The target is the pyridoxamine 5'-phosphate oxidase putative domain-containing protein from Ligilactobacillus apodemi.

Target sequence: MLLEGTTLYFMTSSRKRLYRSLMKHPKVSITGVTTGENSLQKQSVTLNSSAICIGQEKLAEILQENPYMNEIVKSQYPSENEQKTLQVFKLEHGSGQVFDLSTTPASSRSFSW

Starting minibinder: MLKKLPKLKGQITFILPFASFSEEEIEEAKEFGRFIQKVQGYKKAVIFLENENGEQLRVEVSQ

All the structures and binding outcomes we discuss come from a model, and none has been measured.

We begin by changing the binder's K to Q at position 3 and I to H at position 12, which is predicted to destabilize the complex severely. K3, in the first helix, has no lasting contact with the target, while I12, on the first strand, rests against the target's I30. The variant finds no reliable pose. Putting a polar ring on that hydrophobic contact is a plausible cause, though the pair cannot be separated here. The starting design remains our template, the best design so far.

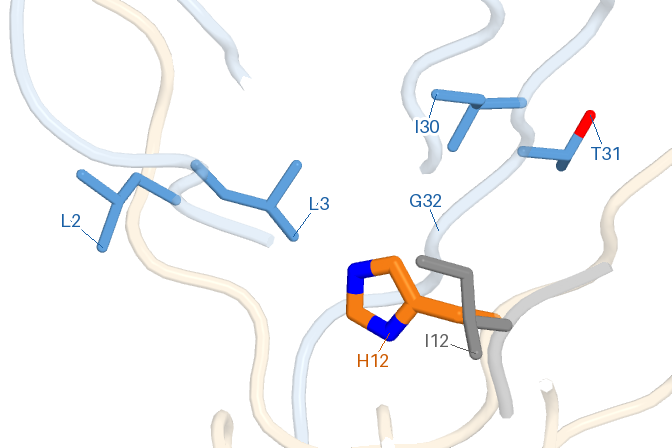
I to H at position 12 near target I30, T31 and G32, with the old side chain gray, the new one orange and target residues blue. Dashes in these pictures mark polar contacts in a single prediction; a bond that most other predictions lack is treated as absent in the text.

Next comes F to Y at position 32, computed to be strongly unfavorable. From the binder's second helix, F32 lies against target F10 and L18. The tyrosine keeps L18 but loses F10, and binder F35 lets go of target V73. New contacts appear elsewhere, yet the net prediction suggests that this nonpolar patch accommodates a hydroxyl poorly.

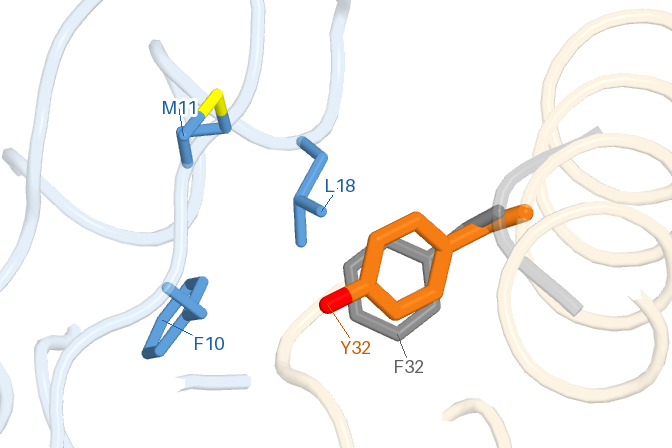
F to Y at position 32, with target F10, M11 and L18.

T to W at position 13, together with V to W at position 39, is predicted to be highly destabilizing. Binder T13 pairs its backbone with target T31, and V39, in the second helix, nestles against target M69 and I72. With both tryptophans, the model cannot place the binder with confidence. Crowding is a reasonable guess, at either site.

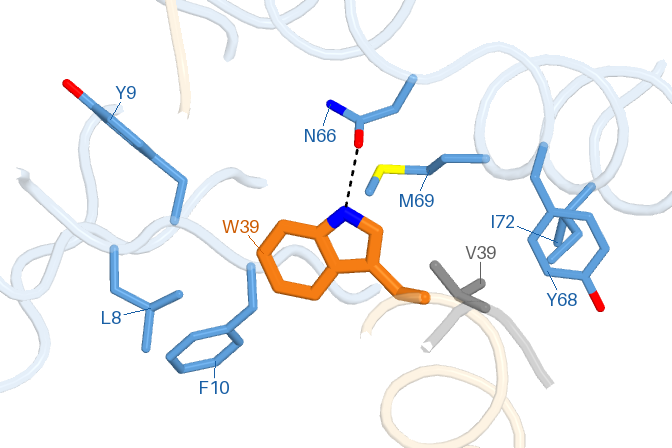
V to W at position 39, with target residues including N66, Y68, M69 and I72.

Now take F to H at position 14, I to R at position 36 and K to E at position 38. The combination is computed to be very unfavorable. In the template, the strand's F14 leans on target I30, while in the second helix I36 meets target M1 and K38 grazes target Y68 and I72. No dependable pose survives. Making hydrophobic contacts polar or charged may be the trouble, but no substitution is isolated.

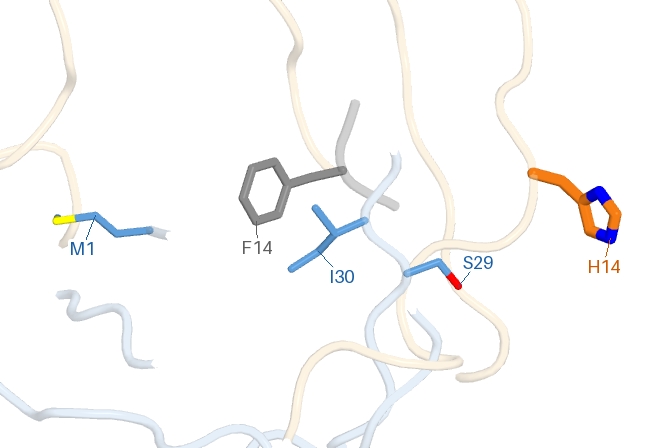
F to H at position 14, with the variant laid onto the earlier pose beside target M1, S29 and I30.

With K to L at position 38 and V to I at position 39, the prediction is a less stable complex. Binder L38 only brushes target Y68, and I39 holds target I72 but loses the M69 contact that valine made. Binder K43 also leaves target T35. Extra hydrophobicity seems to buy no extra packing at this end of the helix.

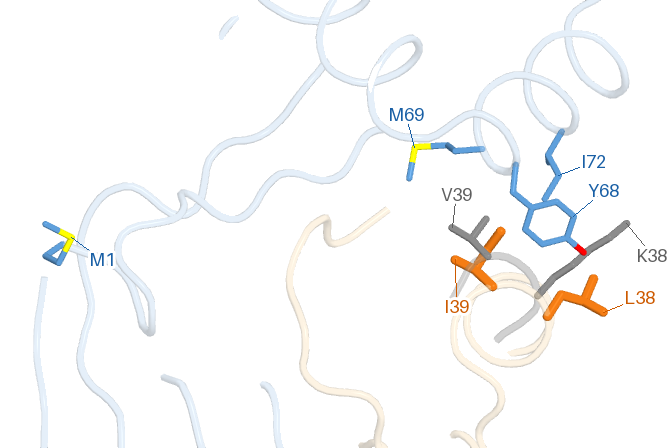
V to I at position 39 and K to L at position 38, with target M1, Y68, M69 and I72.

Along the binder's strand, I to H at position 15 plus P to Y at position 17 is computed to be unfavorable. H15 preserves both the backbone pairing and the packing with target S29. P17 fits against target S21, L22 and H25; tyrosine keeps the backbone hydrogen bond to S21 but packs only against H25. The compact proline may suit this corner better, although the histidine could also contribute.

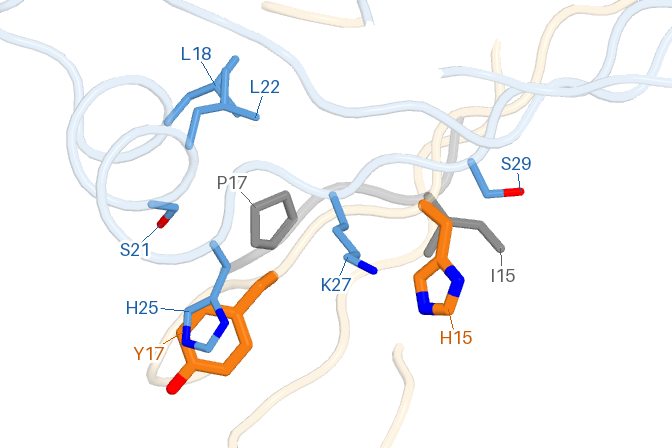
P to Y at position 17 and I to H at position 15, with target S21, L22, H25 and S29 among those drawn.

I to R at position 12, on its own, is predicted to destabilize the complex greatly. Where binder I12 sat against target I30, we now have a long, charged side chain, and the pose becomes uncertain. Together with the earlier histidine, this suggests that the position needs a nonpolar residue.

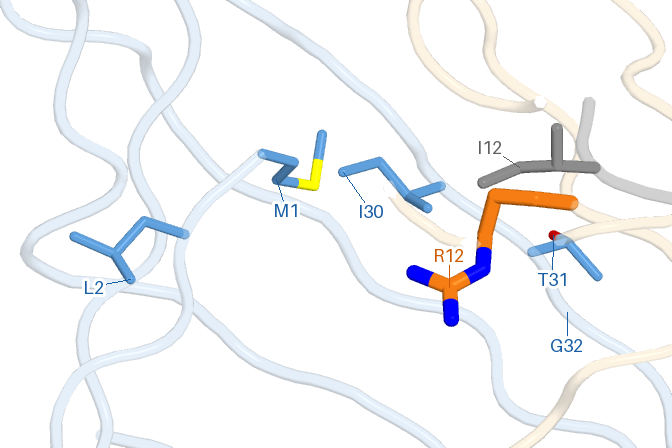
I to R at position 12, with target M1, L2, I30, T31 and G32.

Then we have Q to N at position 40, which is computed to be favorable. Binder Q40, in the second helix, presses against target M1, whereas the shorter asparagine only skims target M1 and L2. The contacts do not explain the gain, though a shorter amide might fit more easily beside the target's N-terminus. This variant becomes the template.

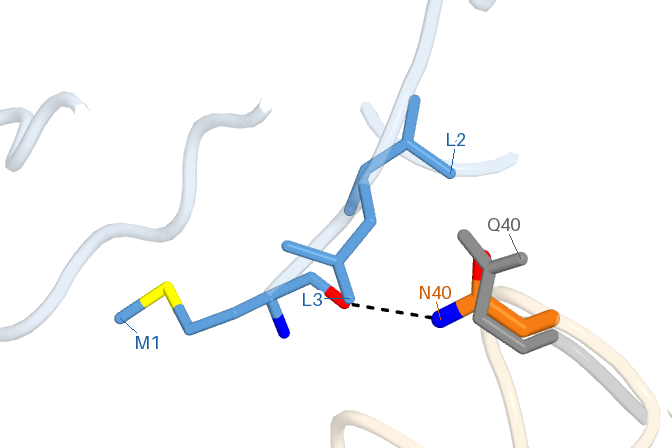
Q to N at position 40, with target M1, L2 and L3.

A large destabilization is predicted for L to K at position 2, E to I at position 28 and K to Y at position 38. Binder L2, in the first helix, sits against target L8, F111 and W113. E28, in the second, lies along target K16 and R17 and hydrogen-bonds to the backbone of R17 and L18, while K38 has only glancing contacts. The variant has no trustworthy pose. Charging a hydrophobic contact or removing those hydrogen bonds could each account for that.

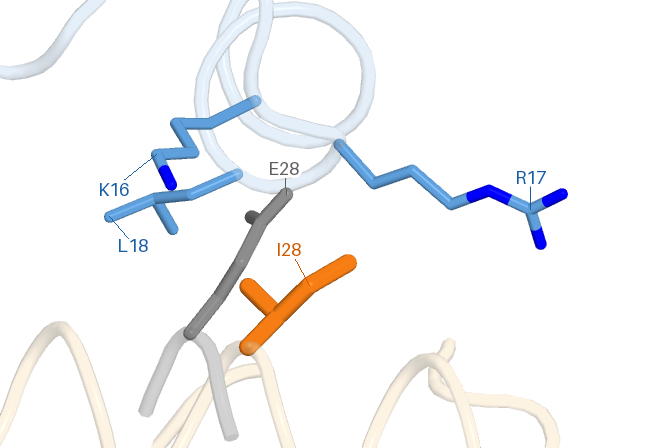
E to I at position 28, with target K16, R17 and L18.

E to D at position 25 with F to N at position 35 leaves predicted stability about unchanged. In the binder's second helix, E25 simply rests against target R17, while D25 forms a salt bridge with it. N35 keeps target I72, gives up phenylalanine's contact with V73, and hydrogen-bonds to Q76. Polar gains may offset lost packing, and the template stays as it is.

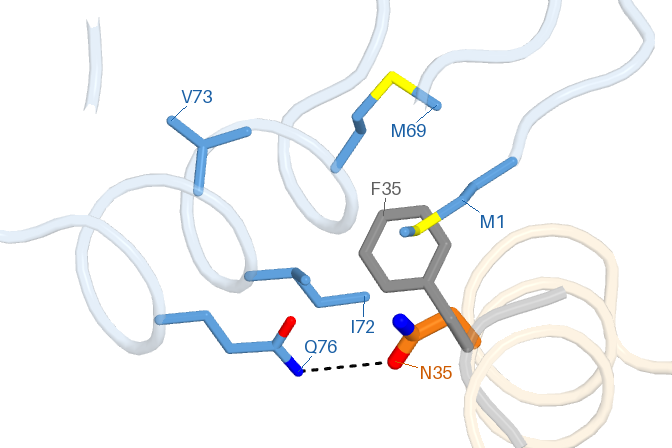
F to N at position 35, with target residues including I72, V73 and Q76.

For E to L at position 31 and F to V at position 32, the computed effect is unfavorable. Binder E31 loses its salt bridge to target K16, and the leucine lies against target Q76 and Y77 instead. V32 reaches target F10 but no longer L18. The pose shifts, and binder G10 and Q11 lose their backbone hydrogen bonds to target V33, so the helix may help hold the strand in place.

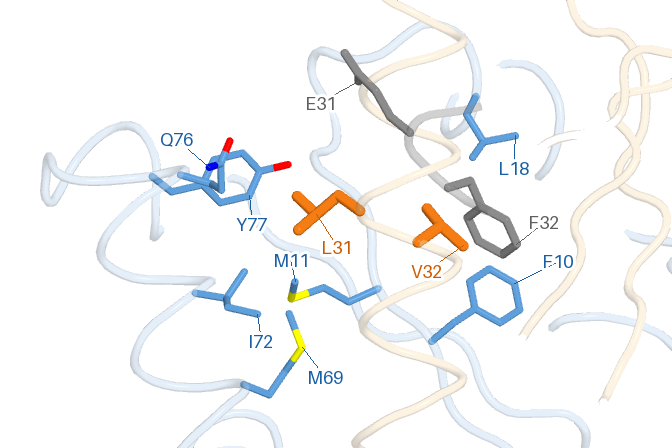
F to V at position 32 and E to L at position 31, with target residues including F10, L18, Q76 and Y77.

Consider G to P at position 10, E to D at position 25 and V to S at position 39, which together are predicted to stabilize the complex. In the binder loop before the strand, proline, which has no backbone NH, trades glycine's hydrogen bond with target V33 for packing against it. D25 again forms the salt bridge with target R17. S39 keeps target M69, releases I72 and gains a backbone hydrogen bond with N66. The pose also moves, so the credit cannot be assigned. All three substitutions enter the template.

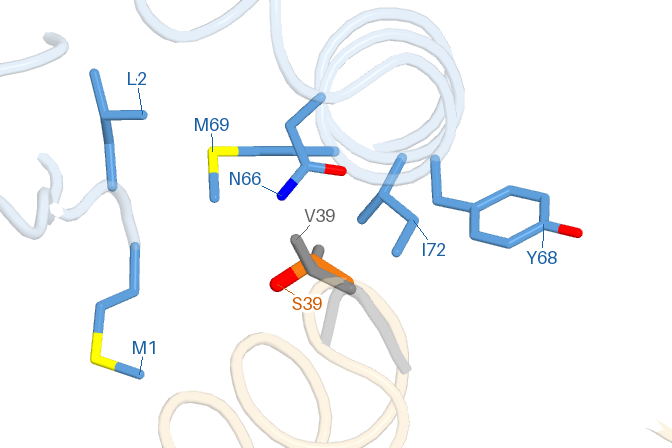
V to S at position 39, with target residues including N66, M69 and I72.

P to L at position 6 and F to N at position 35 are jointly computed to be favorable. Binder P6 makes no steady contact, but leucine reaches target L3 and L8. Nearby, binder M1 gains target V98 and F111, and binder L2 gains target L3. N35 lies against target Y68 and M69, where phenylalanine touched M11, M69, I72 and V73. Better seating of the first helix is an appealing explanation, though untested alone. We carry both substitutions forward.

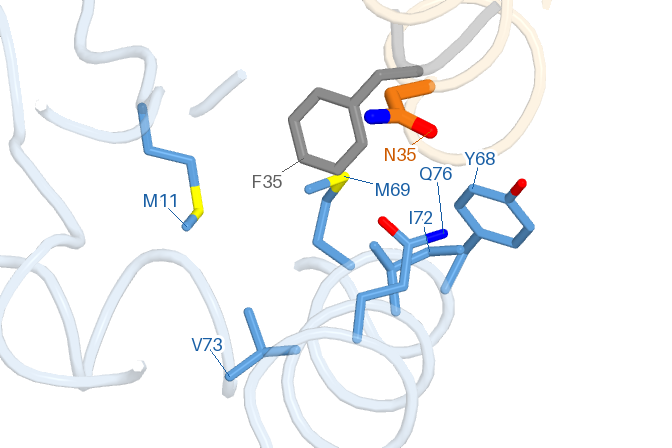
F to N at position 35, with target M11, Y68, M69, I72, V73 and Q76.

The computed effect of I to V at position 15 with A to P at position 19 is essentially neutral. Binder V15 pairs with and packs against target S29 just as isoleucine does, consistent with both being good strand residues. In the following loop, P19 loses alanine's backbone hydrogen bond to target S21, at little apparent cost. Neither substitution is kept.

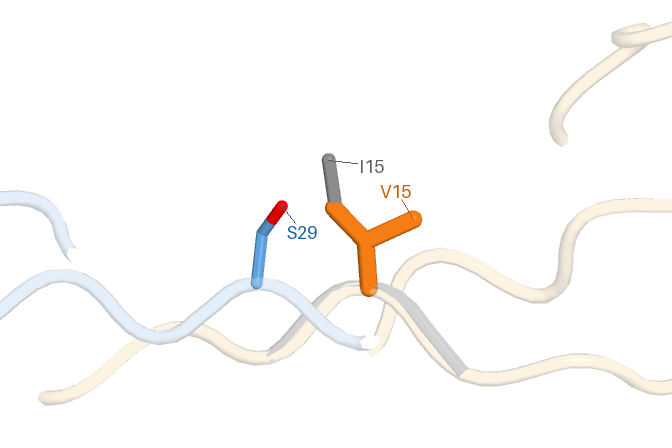
I to V at position 15, beside target S29.

Pairing K to E at position 4 with I to V at position 15 is predicted to destabilize the complex. Binder V15 again keeps its contacts with target S29. In the first helix, K4 lies across target V45 and V98, but glutamate hardly reaches V45, and binder M1 and L2 lose target V98 and L8, respectively. Since the valine was tolerated before, glutamate is the likelier cause, perhaps because it lacks lysine's long aliphatic stem.

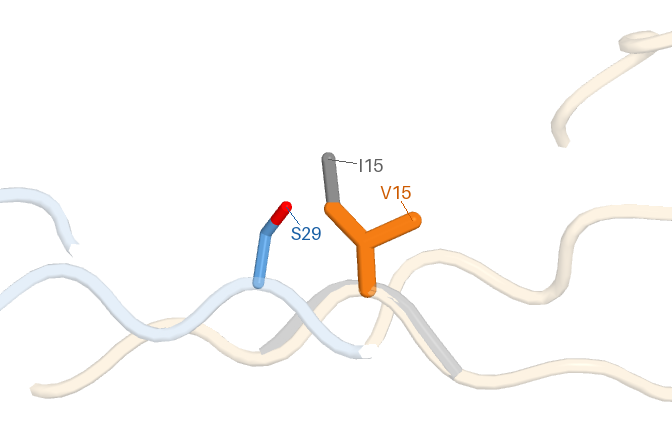
I to V at position 15, shown with target S29.

M to L at position 1 and Q to F at position 11 are computed to be markedly unfavorable. Binder L1 retains methionine's contacts with target V98 and F111. F11 keeps the backbone pairing with target V33, but its side chain meets T35 instead of V33. Binder L2 loses target L8, and N40 moves from target M1 to N66. These modest changes do not readily explain so large an effect.

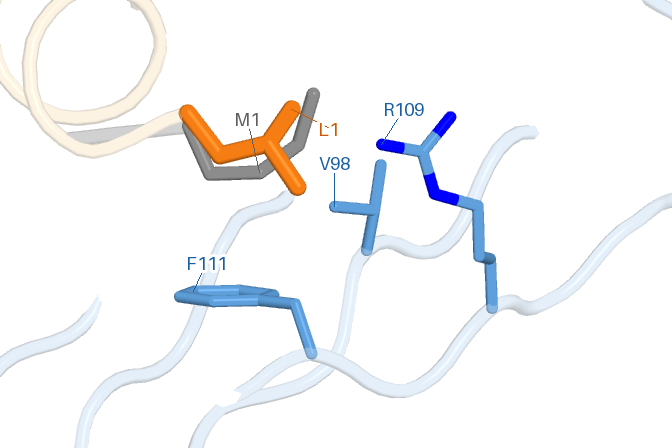
M to L at position 1, with target V98, R109 and F111.

L to F at position 5 with D to E at position 25 is predicted to make the complex less stable. Binder L5 tucks against target I30, V45 and L47. Phenylalanine keeps V45 but otherwise lies along G32, V33 and T34, suggesting that the ring does not fit leucine's site, and binder L6 loses target L8. E25 still touches target R17 but forfeits the salt bridge. Either change could matter, and the template stands.

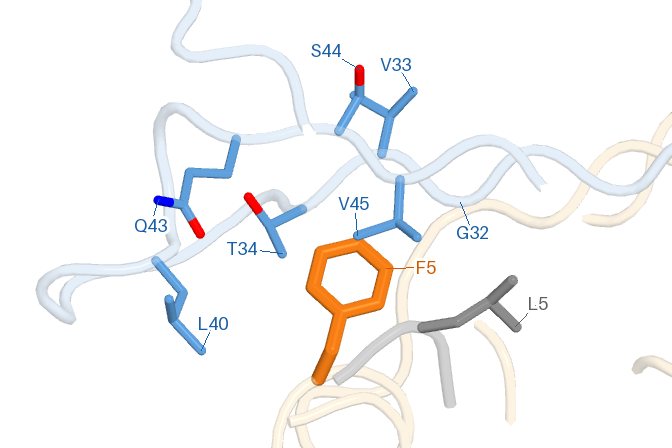
L to F at position 5, with the old binder laid onto the new pose near target G32, V33, T34 and V45.

The best design overall is the template carrying L6, P10, D25, N35, S39 and N40. It has a confidently modelled interface and is predicted to form a far more stable complex than the starting design.

Final minibinder: MLKKLLKLKPQITFILPFASFSEEDIEEAKEFGRNIQKSNGYKKAVIFLENENGEQLRVEVSQ

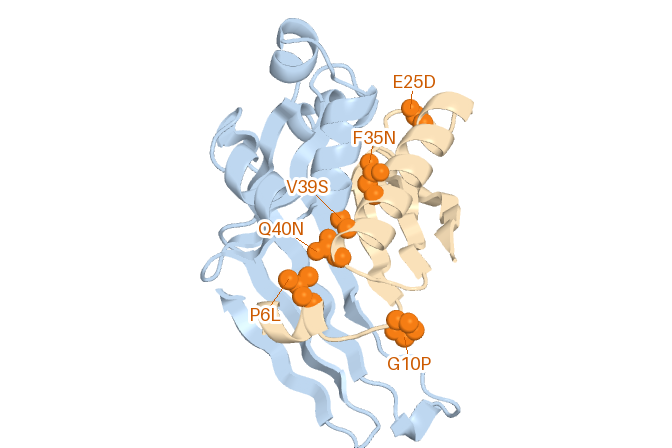
The whole final complex, with the target pale blue, the binder pale orange and side chains that differ from the start as orange spheres.

So what does this target want? The predictions favor a binder strand whose backbone at positions 11, 13 and 15 pairs with target V33, T31 and S29, with nonpolar I12 and F14 over target I30 and a compact proline at 17. In the first helix, they favor leucines at 2, 5 and 6 against the target's hydrophobic surface, and the long stem of K4 across target V45 and V98.

In the second helix, they favor phenylalanine at 32 against target F10 and L18, and the acidic D25, E28 and E31 facing target K16 and R17. Small polar residues at 35, 39 and 40 appear to suit the region around target M1, N66, Y68 and M69, though only N40 was tested alone.

The clearest things to avoid are arginine at binder position 12 and tyrosine at 32. Less certainly, because those substitutions came in groups, the predictions also disfavor larger aromatic side chains at 5, 11, 13, 17 and 39, glutamate at 4, and loss of the acids at 28 and 31.